# Side-chain swaps in a minibinder against a Bacillales succinyl-transferase hexapeptide repeat

A binder for this site on the hexapeptide repeat of succinyl-transferase from Bacillales has to cover exposed aromatic and aliphatic side chains while accommodating the positively charged lysines among them. Most of these residues lie along a helical stretch near the target's N-terminus. All structures and outcomes described here were computed, and none was checked by experiment.

Target sequence: MFFDWIYKKNLGLKIKLYKKMLNAQDKNLRIFGPLVIKSPDKINIGCNCKLNDFVFLHGGGGLCIEDYVTISAFAKVISYSYDTSNWPENYLKKEHISNHVHIGKGTWIGAGAIILPGVKITGEGVIVAAGSVVTKDIAENFVLVGGSPAKVLKRYV

Starting binder sequence: VDDEDEDDEEFNSFEELLELLDEFFLRVMMAVMEALRKYSGDSDEEEREEMMRKMQRRADKIMEKMFDAFSDKMIKAAKEEDDEEEH

The predicted pose of the binder on its target:
């Protein structure tokens, strides 16, 4: 159908643009559907990553995604927030602060999970359960974390 | 230090490219619908489908050629502007 062609062609060209901006045209990056990537020029993404439908990536504060990371549908990775260090004195002036986010090799971020600004997942092969909110660094390898706030639910090693 | 009133009215040529894609495909959609409306209803379904495929192939060909050259140029300009040192 002609409307389906319009949608798919527009999406395909947008995906092509995202891959160019991420410098990922030769990194086997798989993007499976519509998504939003803010400040892709500030995102460093590794090889063999997969980004599913309706993922939101905000690279404004710096975002490093290592090799073999899978980000499932509706997950959000946010590196940009408001500075609250002088709250409540500055509560009417919402100025941005960059909070670099790091996603370690082979991590699987479950559907609808949220990675908050400044989180560093330095562990390898971390699984973030669907719908979880990761608020703190995760340094352990091969763990399942879940909940809001996310906590270790299972260690595979 | 004094006031660091940064003019954050940033130019975002990547966002402009995304908008240009949307506008291009909106124009393609309107052109196809206008062409379909000009038929008196005497065309058979197969003939209308072939016309739509033909118009889709033309638009695809035009867009692929222009998109590659245009997107490379705009992305390069955007990246060079973002290489400014942080203060």
């Amino acid at each position: 159908m002609f409307f389906d062609w319009i949608y798919k062609k527009n999406l395909g060209l947008k995906i092509k643009l995202y891959k160019k901006m991420l410098n990922a045209q030769d990194k086997n990056l798989r993007i499976f559907g519509p998504l939003v990537i803010k400040s892709p020029d500030k995102i460093n993404i590794g090889c063999n990553c997969k980004l599913n439908d309706f993922v939101f990536l905000h690279g404004g504060g710096g975002l490093c995604i290592e090799d073999y990371v899978t980000i499932s549908a509706f997950a959000k990775v946010i590196s940009y927030s408001y500075d609250t260090s002088n709250w409540p004195e500055n509560y009417l002036k919402k100025e941005h602060i960059s909070n670099h986010v790091h996603i370690g090799k082979g991590t699987w971020i479950g559907a609808g999970a949220i990675i908050l600004p400044g989180v560093k997942i330095t562990g390898e092969g971390v699984i973030v359960a669907a719908g979880s909110v990761v608020t703190k660094d995760i340094a352990e390898n091969f763990v399942l974390v879940g909940g809001s706030p996310a906590k270790v639910l299972k260690r595979y090693v | 230090v004094d006031d660091e009133d940064e003019d954050d009215e940033e130019f975002n040529s990547f966002e402009e490219l995304l908008e240009l894609l949307d506008e291009f495909f909106l124009r393609v959609m309107m052109a196809v619908m206008e062409a379909l409306r000009k038929y008196s209803g005497d065309s058979d379904e197969e003939e209308r489908e072939e016309m739509m495929r033909k118009m889709q192939r033309r638009a695809d060909k035009i867009m692929e050629k222009m998109f590659d050259a245009f997107s490379d140029k705009m992305i390069k300009a955007a990246k060079e502007e973002d290489d400014e040192e942080e203060h």

The 87-residue binder laid two helices against the site. Each variant was made from, and compared with, the best design so far, called the reference. Residues belong to the binder unless marked as the target's.

(1) Phe67→Ile changed a second-helix residue that rested against target Leu13, Lys16 and Leu17. The result was a predicted loss, and the starting design remained the reference. The variant could not be placed reliably on the target, so its contacts were unknown. A shorter, branched side chain may have been unable to cover the surface that the ring spanned.

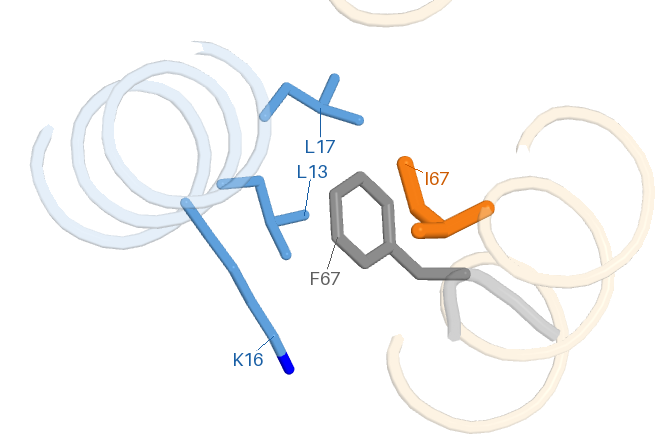
Phe67→Ile beside target Leu13, Lys16 and Leu17, with the old side chain in gray, the new one in orange and target residues in blue. The close-ups each come from a single predicted structure, whose polar contacts are dashed; only those that persist from model to model count as bonds in the text.

(2) Gln56→Tyr + Glu64→Tyr + Asp82→Arg all fell in the second helix. Gln56 lay against target Trp5, Glu64 had no steady partner, and Asp82 sat near the like charge of target Asp41. The modelled interface deteriorated, and the swaps were dropped. No dependable binding arrangement emerged. Any relief of charge repulsion at position 82 was apparently insufficient, and the loss could not be assigned to one swap.

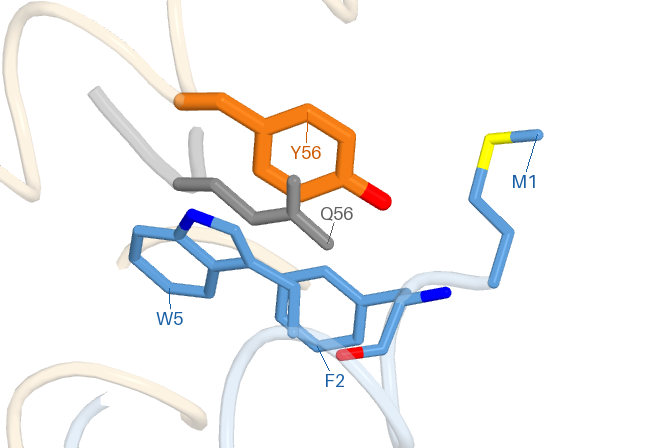
Gln56→Tyr with target Met1, Phe2 and Trp5.

(3) Val32→Leu + Glu64→Asp lengthened a first-helix residue touching target Phe2 and shortened the unpartnered acid. The modelled interface improved, and this variant became the reference. Leu32 reached both target Phe2 and Trp5, while Asp64 formed a salt bridge with target Lys9. Contacts also shifted elsewhere, with Phe14 leaving target Leu17 and Tyr18 and meeting target Asp41. Fuller coverage of the aromatic rings, the new charge pair or both may have contributed.

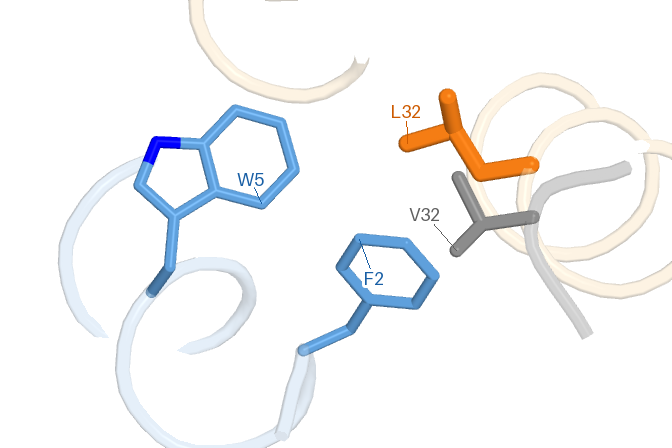
Val32→Leu with target Phe2 and Trp5, the old binder superimposed on the new pose.

(4) Asp8→Glu + Glu10→Gln altered the binder's N-terminal loop, where Asp8 grazed target Tyr80 and Glu10 had no lasting contact. Predicted binding was essentially unchanged, and the reference stood. Neither new residue engaged the target steadily, which probably explains the indifference.

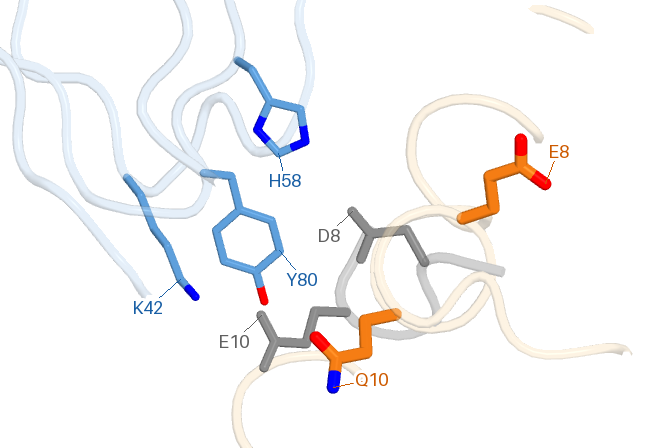
Asp8→Glu and Glu10→Gln with target Lys42, His58 and Tyr80.

(5) Asp5→Lys + Phe11→Tyr + Met63→Arg involved the loop and the second helix. Asp5 had no steady partner, Phe11 brushed target Lys38, and Met63 lay against target Trp5 and Lys9. A large predicted loss followed, and the variant was set aside. It had no reliable placement. A positive charge replacing a nonpolar side chain beside target Lys9 was a plausible cause, although that swap was not isolated.

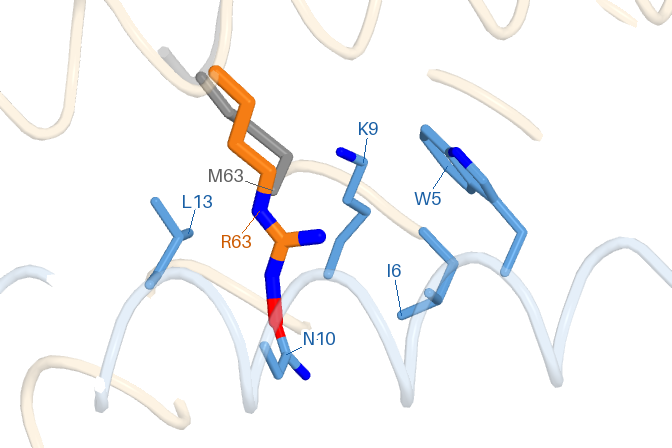
Met63→Arg with target Trp5, Ile6, Lys9, Asn10 and Leu13.

(6) Leu21→Trp + Gln56→Phe + Phe67→Leu spanned both helices. Leu21 touched target Leu13 and Lys14, Gln56 met target Phe2 and Trp5, and Phe67 covered target Leu13, Lys16, Leu17 and Lys20. The combination was predicted to diminish binding and was not kept. Trp21 hydrogen-bonded to target Asn10 but left target Leu13, Phe56 kept the same neighbours, and Leu67 lost both lysines. The binder shifted, possibly to accommodate the bulky tryptophan, and Leu32 parted from target Phe2.

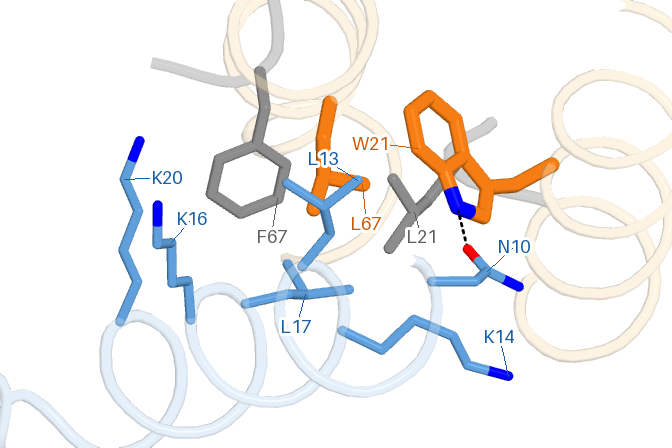
Phe67→Leu and Leu21→Trp with target Asn10, Leu13, Lys14, Lys16, Leu17 and Lys20.

(7) Leu17→Met + Phe67→Leu replaced a first-helix leucine touching target Leu17 and Met21, along with the ring lying between target Leu13 and Lys20. The modelled interface deteriorated sharply, leaving the reference in place. No trustworthy complex was obtained. Both original residues contacted target Leu17, so changing them together may have loosened that patch from both sides.

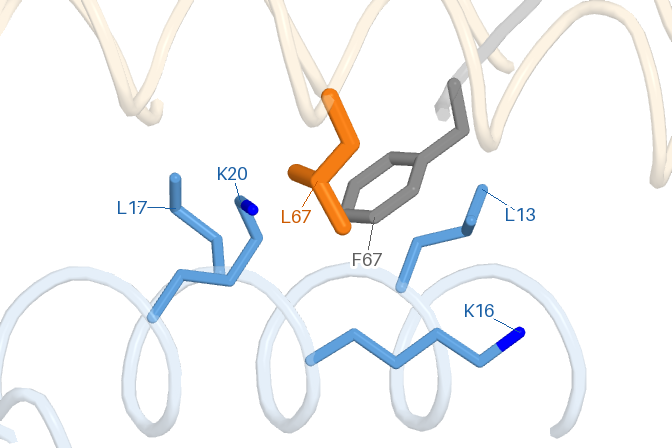
Phe67→Leu with target Leu13, Lys16, Leu17 and Lys20.

(8) Phe25→Met exchanged a first-helix ring that sat against target Ile6, Lys9 and Asn10. This single swap gave a predicted gain and was carried forward. Met25 kept the same partners, while Ser71 lost its hydrogen bond to target Lys20, so the contacts did not explain the gain. A flexible thioether chain may simply have fitted this space more easily than a rigid ring.

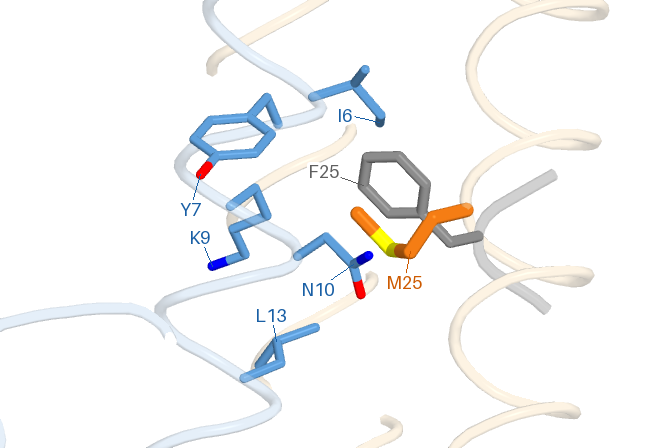
Phe25→Met with target Ile6, Tyr7, Lys9, Asn10 and Leu13.

(9) In Asp3→Glu + Met52→Val + Phe67→Leu, the original loop residue Asp3 had no steady contact, second-helix Met52 touched target Met1 and Phe2, and Phe67 covered its leucine and lysine patch. Predicted binding fell steeply, and the swaps were discarded. The binder's position was uncertain. Shortening nonpolar side chains at separate points on one helix may have removed too much packing.

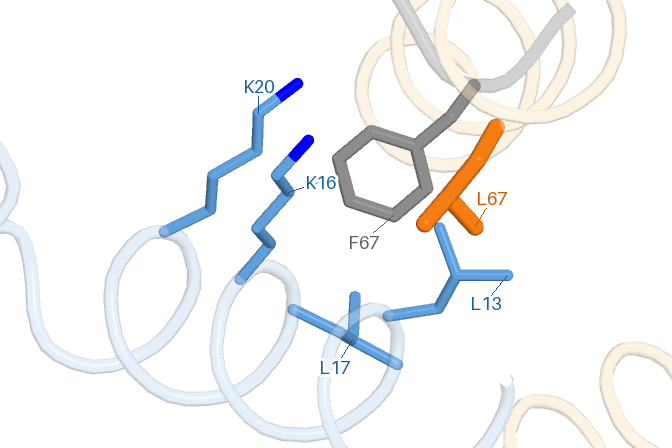
Phe67→Leu among target Leu13, Lys16, Leu17 and Lys20.

(10) Glu10→Phe + Phe14→Ser added a ring to the loop and removed one from the first helix. Glu10 grazed target Lys38, whereas Phe14 rested on target Met21, Pro40 and Asp41. The predicted loss was large, and the reference was retained. Phe10 reached target Asp41, but Ser14 held only target Met21, and Leu36 and Phe67 also lost contacts. A small polar side chain probably could not replace the ring's packing against the target's proline.

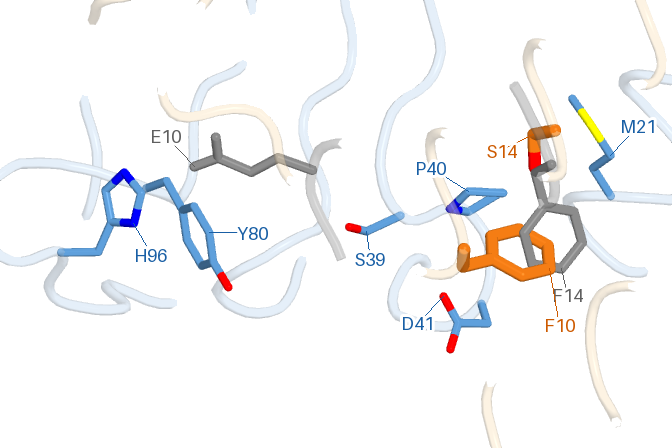
Phe14→Ser and Glu10→Phe with target Met21, Ser39, Pro40, Asp41, Tyr80 and His96.

(11) Leu18→Tyr + Gln56→Glu changed a first-helix contact with target Tyr18 and a second-helix contact with target Phe2 and Trp5. The pair was predicted to diminish binding and was rejected. Both new residues kept those partners. Met55 gained target Phe2 and Ser71 regained its hydrogen bond, but binder Leu17 lost target Leu17. The larger tyrosine may have disturbed neighbouring packing, though the contacts gave no clear answer.

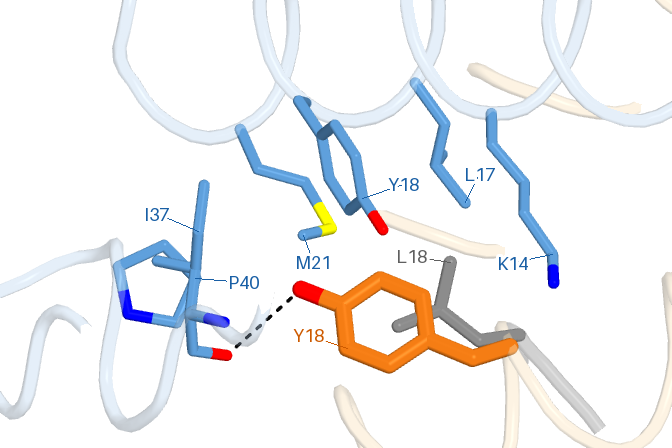
Leu18→Tyr with target Lys14, Leu17, Tyr18, Met21, Ile37 and Pro40.

(12) Phe14→Ser + Ile75→Phe replaced the ring on target Met21, Pro40 and Asp41, together with a second-helix residue touching target Leu17, Lys20 and Met21. The modelled interface deteriorated greatly, and neither swap was kept. Ser14 again touched only target Met21, and Phe75 lacked the contact with target Leu17. Two large losses sharing Ser14 suggested that Phe14 mattered, although it had not been changed alone.

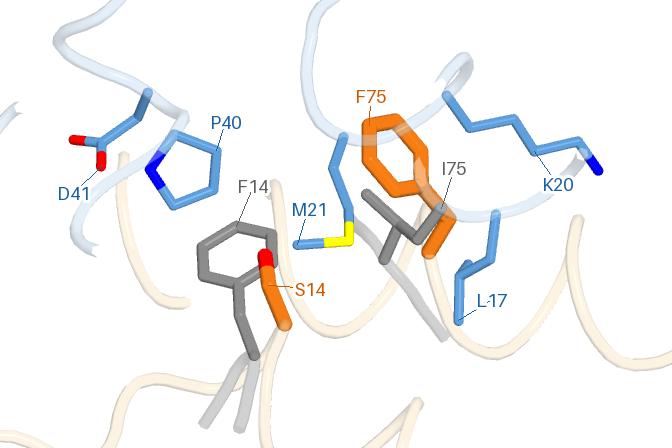
Ile75→Phe and Phe14→Ser with target Leu17, Lys20, Met21, Pro40 and Asp41.

(13) Glu10→Phe + Phe11→Asp + Gln56→Glu combined two earlier swaps with a new one. Glu10 brushed target Lys38, Phe11 had no steady contact, and Gln56 lay against target Phe2 and Trp5. The set was predicted to boost binding and became the reference. Phe10 and Asp11 only skimmed target Ser39 and Lys38, respectively, Glu56 kept its neighbours, and Met55 gained target Phe2. Extra negative charge may have suited the lysine-rich site. The result also pointed toward Ser14 and binder Tyr18 as the likelier liabilities in variants 10 and 11.

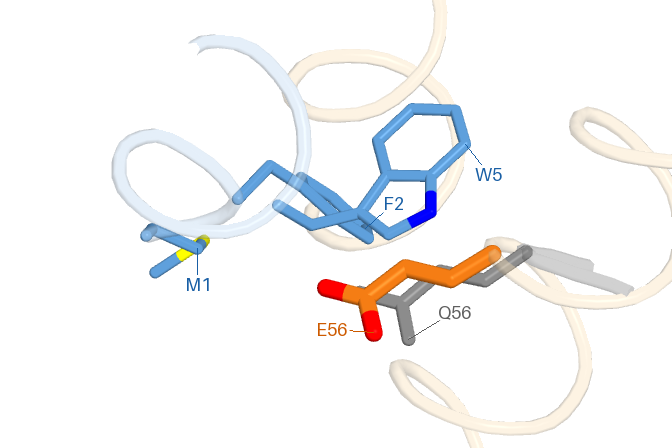
Gln56→Glu with target Met1, Phe2 and Trp5.

(14) Glu4→Lys + Phe10→Tyr affected a loop acid without a steady partner and the ring skimming target Ser39. The modelled interface fared about the same, so the reference stayed. Tyr10 settled against target Lys38 and Lys4 remained unengaged, suggesting that an added contact at this edge counted for little.

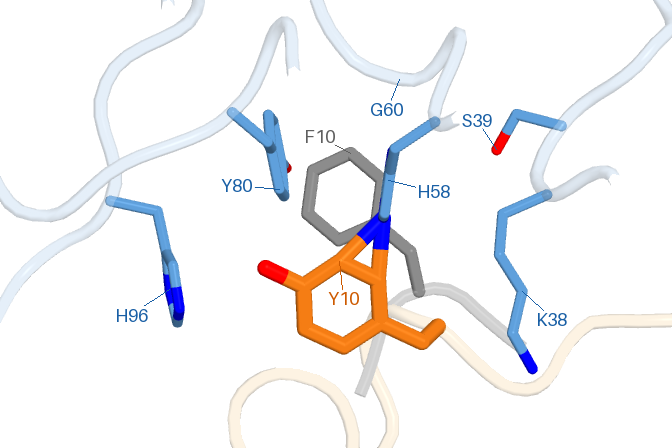
Phe10→Tyr with target Lys38, Ser39, His58, Gly60, Tyr80 and His96.

(15) Met63→Leu + Lys76→Ala modified the second helix, where Met63 touched target Trp5 and Lys9 and Lys76 had no steady contact. A predicted gain made this variant the reference. Leu63 touched only target Lys9, and Ala76 had no partner. Elsewhere, Met25 reached target Leu13 and Glu86 formed a salt bridge with target Lys42. Leucine may have let nearby side chains settle, or removing a positive charge may have eased repulsion; the two effects were not separated.

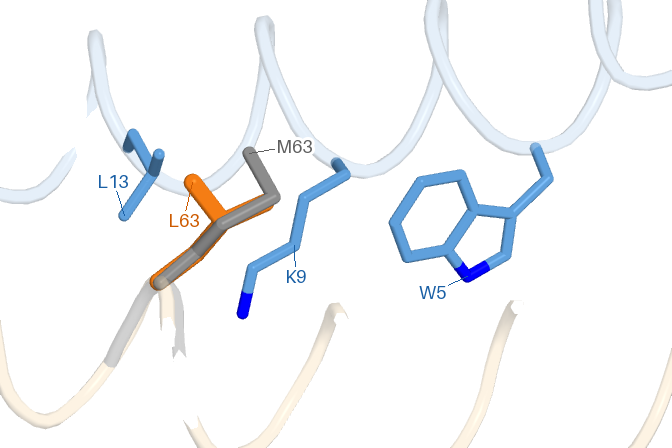
Met63→Leu with target Trp5, Lys9 and Leu13.

(16) Asp8→Glu + Lys79→Arg changed an unengaged loop residue and a second-helix lysine that grazed target Asp41. Predicted binding hardly moved, and the swaps were not adopted. Glu8 found no partner, while Arg79 hydrogen-bonded to target Asn23 and the backbone of target Lys20 and Met21. Ser71 lost its hydrogen bond to target Lys20. That loss, or the cost of displacing water from polar groups, may have offset the new bonds.

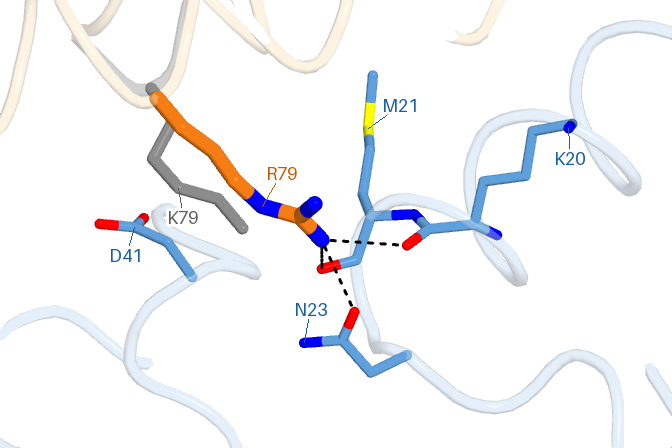
Lys79→Arg with target Lys20, Met21, Asn23 and Asp41.

The best design overall was variant 15, whose confidently modelled interface represented a large predicted gain over the start. It carried Glu10→Phe + Phe11→Asp + Phe25→Met + Val32→Leu + Gln56→Glu + Met63→Leu + Glu64→Asp + Lys76→Ala.

Final binder sequence: VDDEDEDDEFDNSFEELLELLDEFMLRVMMALMEALRKYSGDSDEEEREEMMRKMERRADKILDKMFDAFSDKMIAAAKEEDDEEEH

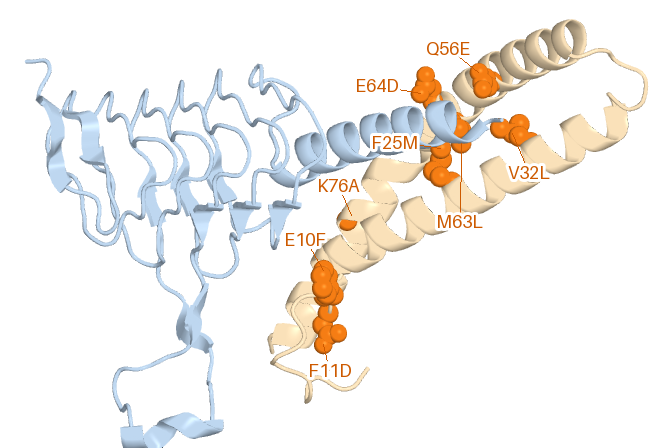
The final complex, with the target in pale blue, the binder in pale orange and side chains that differ from the start as orange spheres.

The predictions favored a continuous nonpolar face bordered by acids. Phenylalanine was preferred at position 67, across target Leu13, Lys16, Leu17 and Lys20, and apparently at position 14, against target Met21 and Pro40. Methionine was preferred to phenylalanine at position 25. Leucines at position 32, against target Phe2 and Trp5, and at position 63 were favored in combination with other swaps, and the aliphatic Leu17, Leu18, Leu21 and Ile75 were retained. Around this face, Asp22 paired with target Lys14, Asp60 and Asp64 with target Lys9, Asp72 with target Lys20, and Glu86 with target Lys42.

The predictions disfavored a smaller aliphatic residue at position 67. On the evidence of combined swaps only, they also disfavored serine at 14, arginine at 63, and aromatic rings at 18, 21, 56 or 75. Swaps confined to the N-terminal loop, and extra hydrogen bonds at the rim, offered little predicted benefit.